Tuning a minibinder against a Brachionus IAP repeat protein

The target is the baculoviral IAP repeat-containing 5-like protein from Brachionus, or possibly one domain of it. The site lies mainly along a helical stretch, with additions from the N-terminal region and nearby strands. All structures and binding effects here come from computation, not experiment.

Target sequence: MNSNFESKSFLSNRIKSFKGTVFDKQRSKCSAKKMAEAGFYSLQSDSDLVKCYACGIEIQNWSKSSDDPWSVHENQSDCCLYLQLKKSYSQELTVKEFLEVEKYRFLRMNRKIYDQKSVIFKQVLEKIQNLSKDQQIVLTADENNVIKVGVESK

Starting binder, 68 residues: MEEEEEEAFRLFERLTEEFDKIVEEAEKKNPGKPLSEGFADGLFQKLSRLFEKFEELFDERLERLARQ

Predicted starting complex, target first:
């Protein structure tokens, strides 16, 4: 679990991610602040690859003189809730809008975790079908905290 | 075992409902309030605790099912 210190949900952390990148020292209109306001953070210090914290779109190959990060994001994404709610570079999210984007991001990012837990649930159900009355299901964690489903004698 | 799958689905629905409660409470207390990073830190911690509680509830149900 990430603290707010590292979370890309915060504008200040997105701005910091551009330190040392082409957006930090570039003389184009594509500044680190504008990239961050459009929802982007830097993925690699030695390229121009960026990602939106909310919708997850990855964009690269930024044109120096004609690129407006907001317009590029809007044109290349199907429908990013962050852009829809923030509406412009200068508009600040309200508390409600921030939480709606966090819900959107949470559901998108945690779909994989939910799927993994569902697999464990199904493994338990399958083992119950074959359980004798002298046995029980055991849930254990290995050294990497991965849950294992086993059967042991009572 | 279709009932156990429906219970897992209901846990996910409960997470969504609890999230919506946090959103509603925050809006009631601070209608139309612009976000600041200091205020957002408290909200982020609330959301993190909610996610942790959901994981605990899901794991607890798996353990209860395994003991049947």
């Amino acid at each position: 679990m990430n603290s707010n210190f590292e979370s890309k949900s915060f504008l200040s952390n997105r701005i910091k991610s551009f330190k040392g990148t082409v957006f930090d020292k570039q003389r184009s209109k594509c500044s680190a602040k504008k990239m961050a306001e459009a929802g982007f953070y830097s993925l690699q210090s030695d390229s121009d690859l960026v990602k939106c914290y909310a919708c997850g779109i990855e964009i690269q190959n930024w044109s120096k003189s004609s690129d407006d990060p907001w317009s590029v994001h809007e044109n290349q994404s199907d429908c990013c809730l962050y852009l829809q709610l923030k509406k412009s570079y200068s508009q600040e999210l309200t508390v409600k809008e921030f939480l709606e984007v966090e819900k959107y991001r949470f559901l998108r990012m945690n779909r994989k975790i939910y799927d993994q837990k569902s697999v464990i649930f199904k493994q338990v159900l399958e083992k119950i079908q074959n359980l004798s009355k002298d046995q029980q299901i055991v849930l254990t964690a290995d050294e990497n905290n991965v849950i294992k489903v086993g059967v042991e004698s009572k | 075992m279709e009932e156990e799958e429906e219970e897992a689905f209901r846990l996910f629905e409960r997470l969504t409902e609890e999230f919506d409660k946090i959103v509603e409470e925050a809006e009631k207390k601070n209608p139309g309030k612009p976000l600041s990073e200091g205020f957002a830190d408290g909200l982020f911690q609330k959301l993190s605790r909610l996610f942790e509680k959901f994981e605990e509830l899901f794991d607890e149900r798996l353990e209860r099912l395994a003991r049947q």

Each variant is compared with the reference, the best design so far. Mutations always refer to the binder.

What happens to affinity when L47A enters the binder's second helix? Predicted affinity rises sharply, and this becomes the reference. The starting design has no reliable pose, whereas this one docks. Ala47 makes no consistent target contact, so the likely benefit is the removal of obstructing bulk.

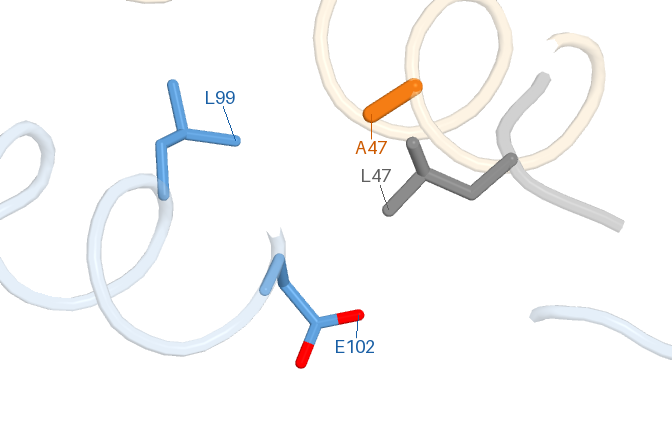
L47A near target Leu99 and Glu102, with the old side chain gray, the new one orange and target residues blue. Only one of the repeated predictions is pictured each time, with dashes for its possible hydrogen bonds; some don't hold up in repeat predictions, and the text doesn't count them.

Would the binder do better or worse after F9L/D41N, one mutation in each helix? Worse, the prediction says. Position 9 has no lasting target contact either way. Asn41 picks up target Asn4, while binder Val23 loses target Glu100. Neither mutation can be singled out.

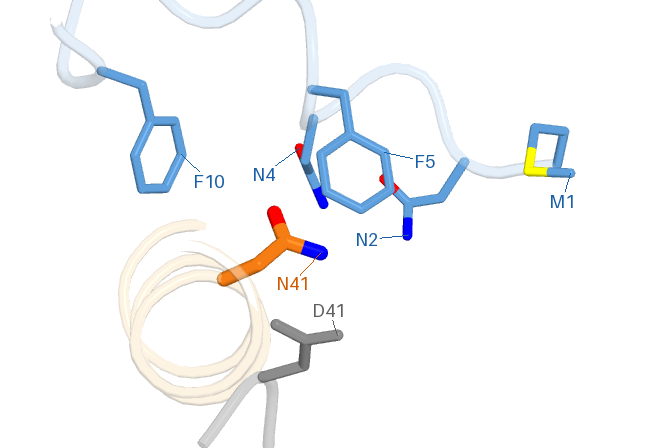
D41N beside target Asn2, Asn4, Phe5 and Phe10.

F44Y, in the second helix: keep or toss? Either, as modelled binding is about the same, and the reference keeps Phe44. Both rings lie against target Phe10 and Phe98, and the tyrosine trades Asn4 for Glu102. Its hydroxyl finds no hydrogen bond here.

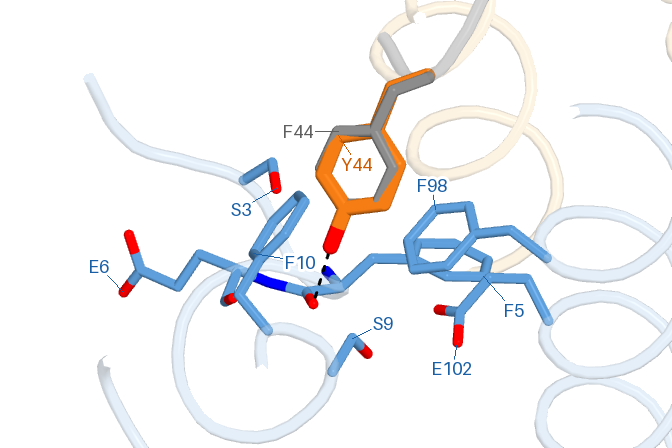
F44Y among target Ser9, Phe10, Phe98 and Glu102.

What does F19W/L50I, spanning both helices, do to affinity? It lowers the predicted affinity. Trp19 keeps the phenylalanine's contacts with target Glu102, Lys103 and Phe106 and adds a hydrogen bond to the Leu99 backbone. But Ile50 only grazes target Phe106, where leucine rested, and binder Val23 and Lys33 lose contacts. The extra bond evidently doesn't make up for the rest.

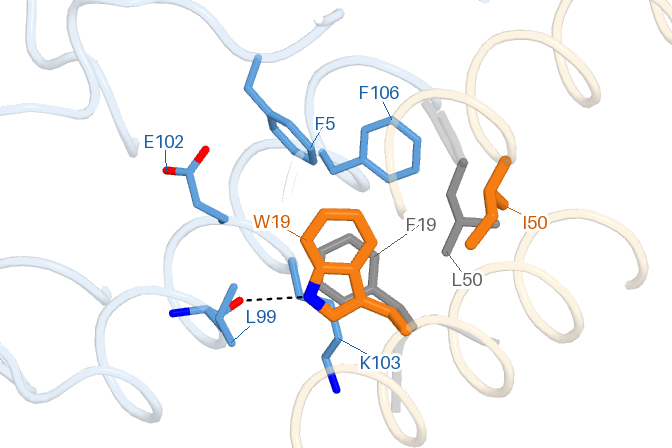
F19W/L50I near target Leu99, Glu102, Lys103 and Phe106.

How does affinity respond to K33Q/L65F, in the connecting loop and second helix? It is predicted to fall. Gln33 preserves the backbone hydrogen bond to target Val95, which needs no particular side chain. Phe65 retains target Phe121, Val124 and Leu125 but loses Ile128, and contacts elsewhere slip. The ring may fit less well, though it isn't tested alone.

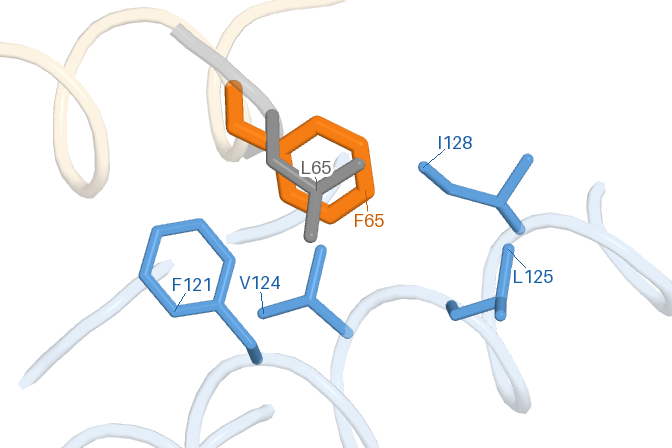
L65F against target Phe121, Val124, Leu125 and Ile128.

Would binding be better or worse with F19E in the first helix? Far worse, by prediction, with no dependable pose. Phe19 had covered target Glu102, Lys103 and Phe106. Glutamate probably buries a charge beside an aromatic ring and another acid.

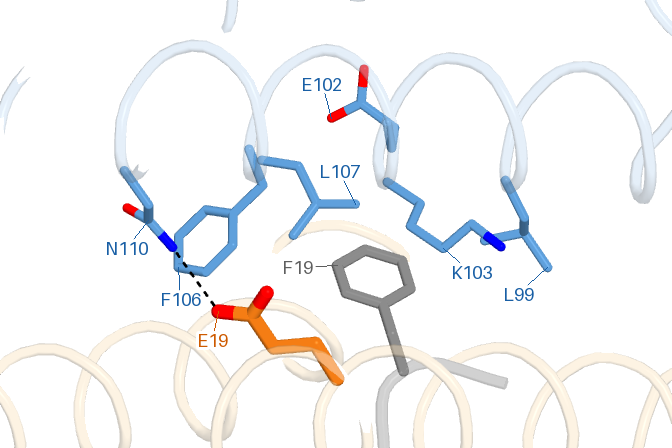
F19E near target Glu102, Lys103 and Phe106.

Keep or toss F58Y/L62K, both in the second helix? Toss: predicted binding worsens greatly and the docking becomes uncertain. Phe58 had met target Tyr114, Lys117 and Phe121, while Leu62 nestled among Ile120, Phe121 and Leu139. Lysine in that greasy patch is the natural suspect, but the new hydroxyl may contribute.

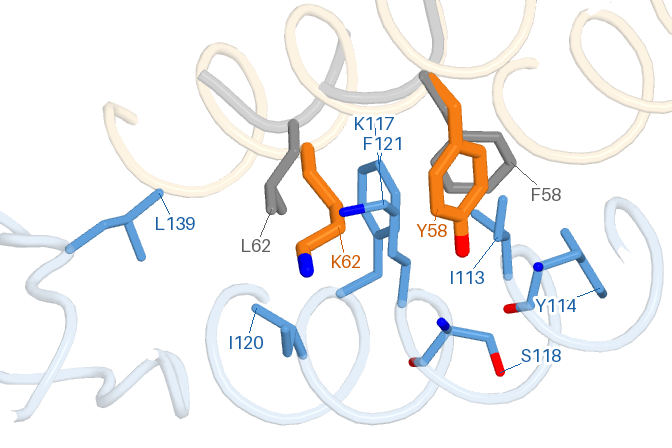
F58Y/L62K laid onto the earlier design's pose, near target Tyr114, Lys117, Ile120, Phe121 and Leu139.

What does L50F do to affinity? It lowers it in the model. The larger second-helix residue gives up leucine's contact with target Phe106, and binder Lys33 no longer sits against target Val95. Leucine's shape seems to suit this spot better.

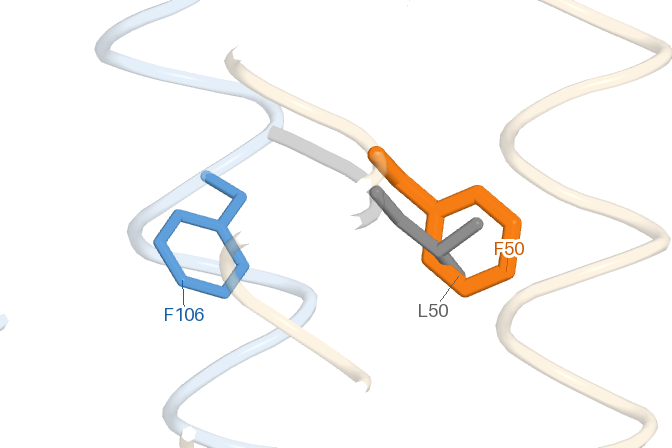
L50F beside target Phe106.

What happens when F19T/F44Y is introduced across the two helices? Predicted affinity rises, giving a new reference with a shifted pose. Thr19 stays on target Phe106, exchanges Glu102 and Lys103 for Leu107, and hydrogen bonds to Asn110. Tyr44 now hydrogen bonds to target Ser9 and Glu102 and reaches Phe106. Binder Val23 gains target Lys103 and Phe106, and binder Glu27 gains Leu99, although some contacts near the binder's N-terminus go.

Since F44Y alone changed little, the small, uncharged threonine may let the binder settle where the tyrosine's hydroxyl is useful. F19T is not tried alone, so the credit belongs to the pair.

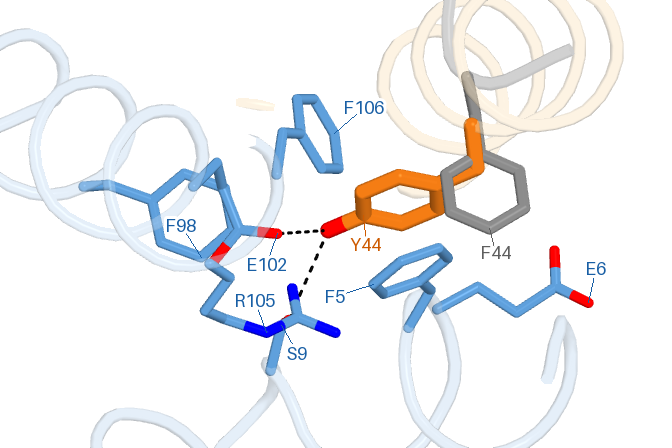
F44Y, with the old binder laid onto the new pose, near target Ser9, Glu102, Arg105 and Phe106.

Is the binder better or worse after F12L in the first helix? Much worse, computationally, and no convincing pose remains. Phe12 had rested against target Asn110, Arg111 and Tyr114. Leucine is still hydrophobic, but presumably cannot replace that broad, flat surface.

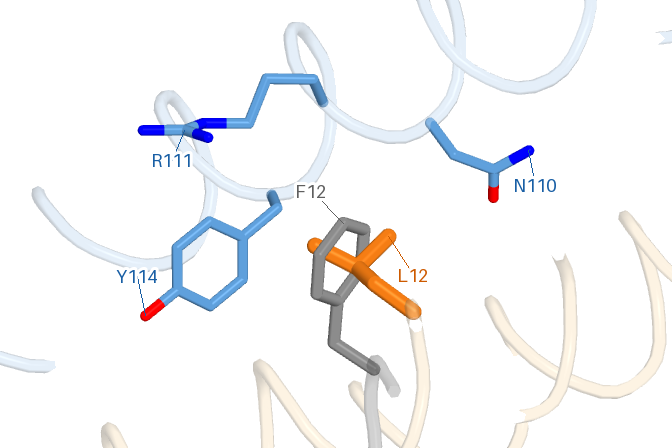
F12L near target Asn110, Arg111 and Tyr114.

Is E27D, late in the first helix, one to keep or toss? Toss, because predicted binding drops steeply and the pose is no longer trustworthy. Glu27 had leaned on target Leu99. Aspartate is shorter and less comfortable in helices, though that one contact hardly explains so large a loss.

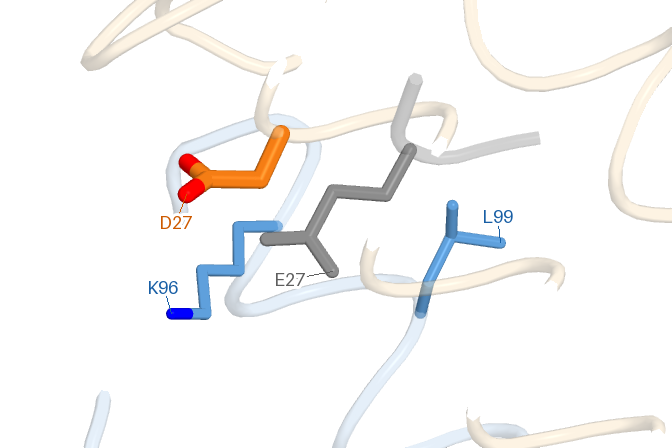
E27D near target Lys96 and Leu99.

What does E4D/L65F, near the binder's two ends, do to affinity? It greatly lowers the computed affinity, leaving no settled pose. Glu4 only brushed target Phe121, while Leu65 fitted against Phe121, Val124, Leu125 and Ile128. L65F has now appeared in two losing pairs, which is suggestive without isolating it.

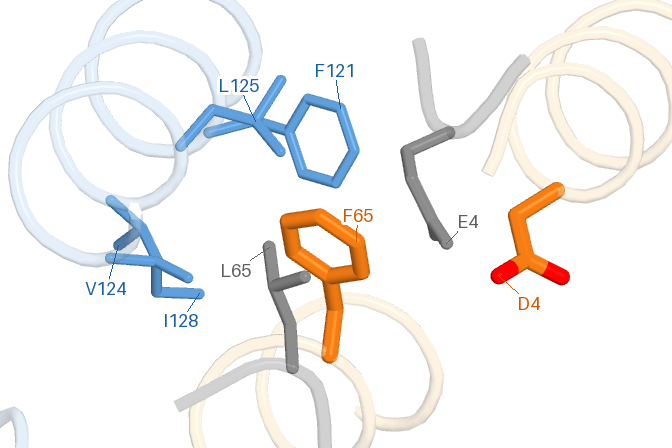
L65F from the E4D/L65F variant, near target Phe121, Val124, Leu125 and Ile128.

Where does affinity go with F12K/E63S, one in each helix? Far down, in the prediction, and the docking is unreliable. Binder Glu63 had touched target Leu139. Lys12 removes the ring and would bring a positive charge near target Arg111. Given the F12L result, losing the ring could be enough.

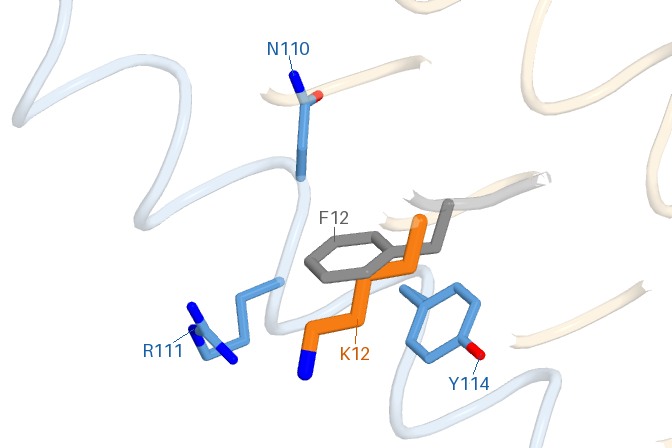
F12K near target Asn110, Arg111 and Tyr114.

Would the binder hold on more or less tightly after M1H, at its N-terminal tip? Far less tightly, apparently, in the model. Histidine touches target Leu125 just as methionine did, but binder Phe51 loses target Phe106 and binder Glu55 loses Ile113. The local contact doesn't explain these distant losses.

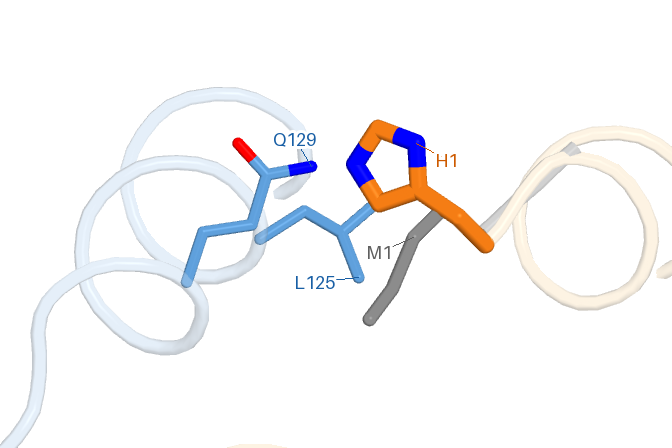
M1H near target Leu125 and Gln129.

E5V, early in the first helix: keep or toss? Toss, as binding is expected to be much weaker. Position 5 moves from target Leu125 to Phe121 and the pose shifts. Binder Glu27 gains target Lys96, but Thr19 loses its bond to target Asn110, and Val23 leaves target Lys103 and Phe106. A local hydrophobic contact seems to come at the expense of the central fit.

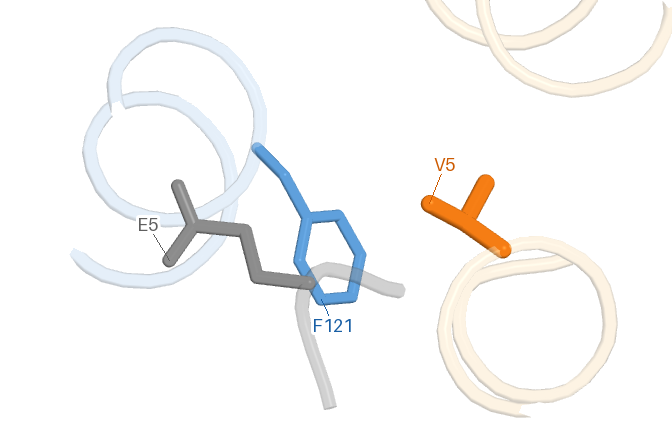
E5V near target Phe121, with the old binder laid onto the new pose.

What does E5L/F58L, across both helices, do to affinity? It lowers predicted affinity a great deal. Leu5 leaves target Leu125 for Ser118 and Phe121, while Leu58 keeps Lys117 but lets go of Tyr114 and Phe121. Despite some gains along the first helix, binder Phe12 loses target Tyr114, and the Thr19 hydrogen bond breaks again. This echoes E5V, though the missing ring may also matter.

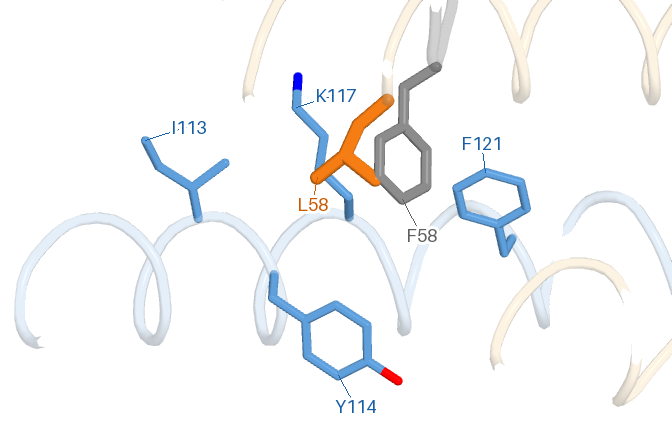
F58L near target Ile113, Tyr114, Lys117 and Phe121.

What happens to affinity with D20I in the first helix? It is predicted to rise, and this becomes the reference. Asp20's salt bridge to target Lys103 disappears, and Ile20 only skims Leu107. The gains lie elsewhere: binder Ala26 reaches target Leu99, and binder Leu35 meets target Phe10 and Leu93. Giving up the salt bridge may let the loop end sit closer.

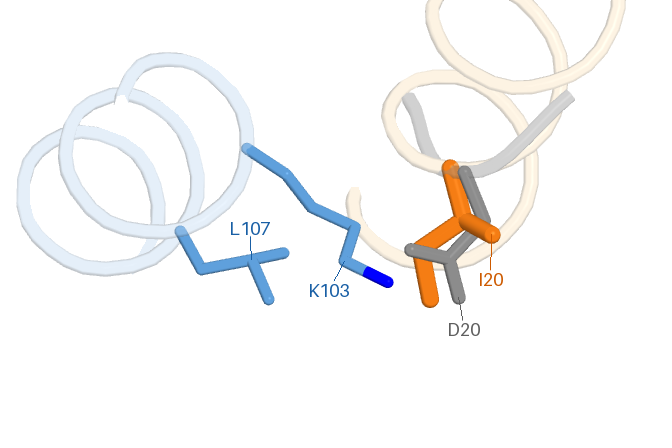
D20I near target Lys103 and Leu107.

That last variant is the overall best, carrying F19T/D20I/F44Y/L47A. It has a confidently modelled interface and is predicted to bind far better than the start.

Final binder: MEEEEEEAFRLFERLTEETIKIVEEAEKKNPGKPLSEGFADGLYQKASRLFEKFEELFDERLERLARQ

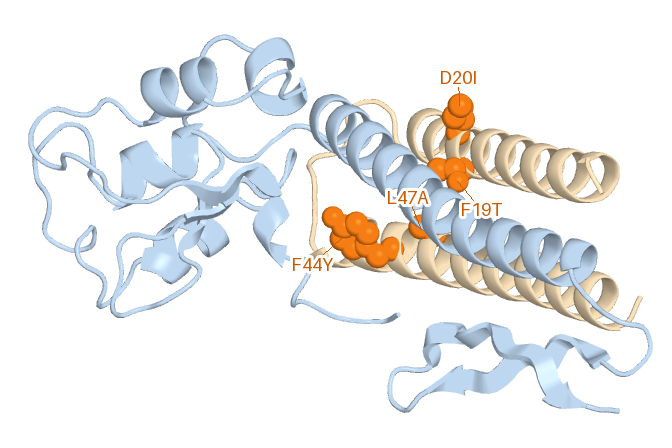
The whole final complex, target pale blue and binder pale orange, with side chains that differ from the start as orange spheres.

The predictions favor a long hydrophobic interface with a few well-placed hydrogen bonds. At one end, binder Leu35, Phe39 and Leu43 gather around target Phe98. In the middle, the models favor a small Ala47 and a small, uncharged Thr19 by target Phe106, with Thr19 bonding to target Asn110 and its partner mutation, Tyr44, to target Ser9, Glu102 and Arg105. Position 20 does better with isoleucine than with a salt-bridging aspartate. Farther along, aromatic binder Phe12 and Phe58 flank target Tyr114, and aliphatic Leu62 and Leu65 cover the patch around target Phe121 and Val124, although the evidence for 58, 62 and 65 comes only from paired mutations.

The same predictions argue against bulk at binder position 47, phenylalanine at 50, an acid at 19, losing the ring at 12, and valine or leucine at 5. They also favor leaving binder Met1 and Glu27 alone, modest as their contacts look.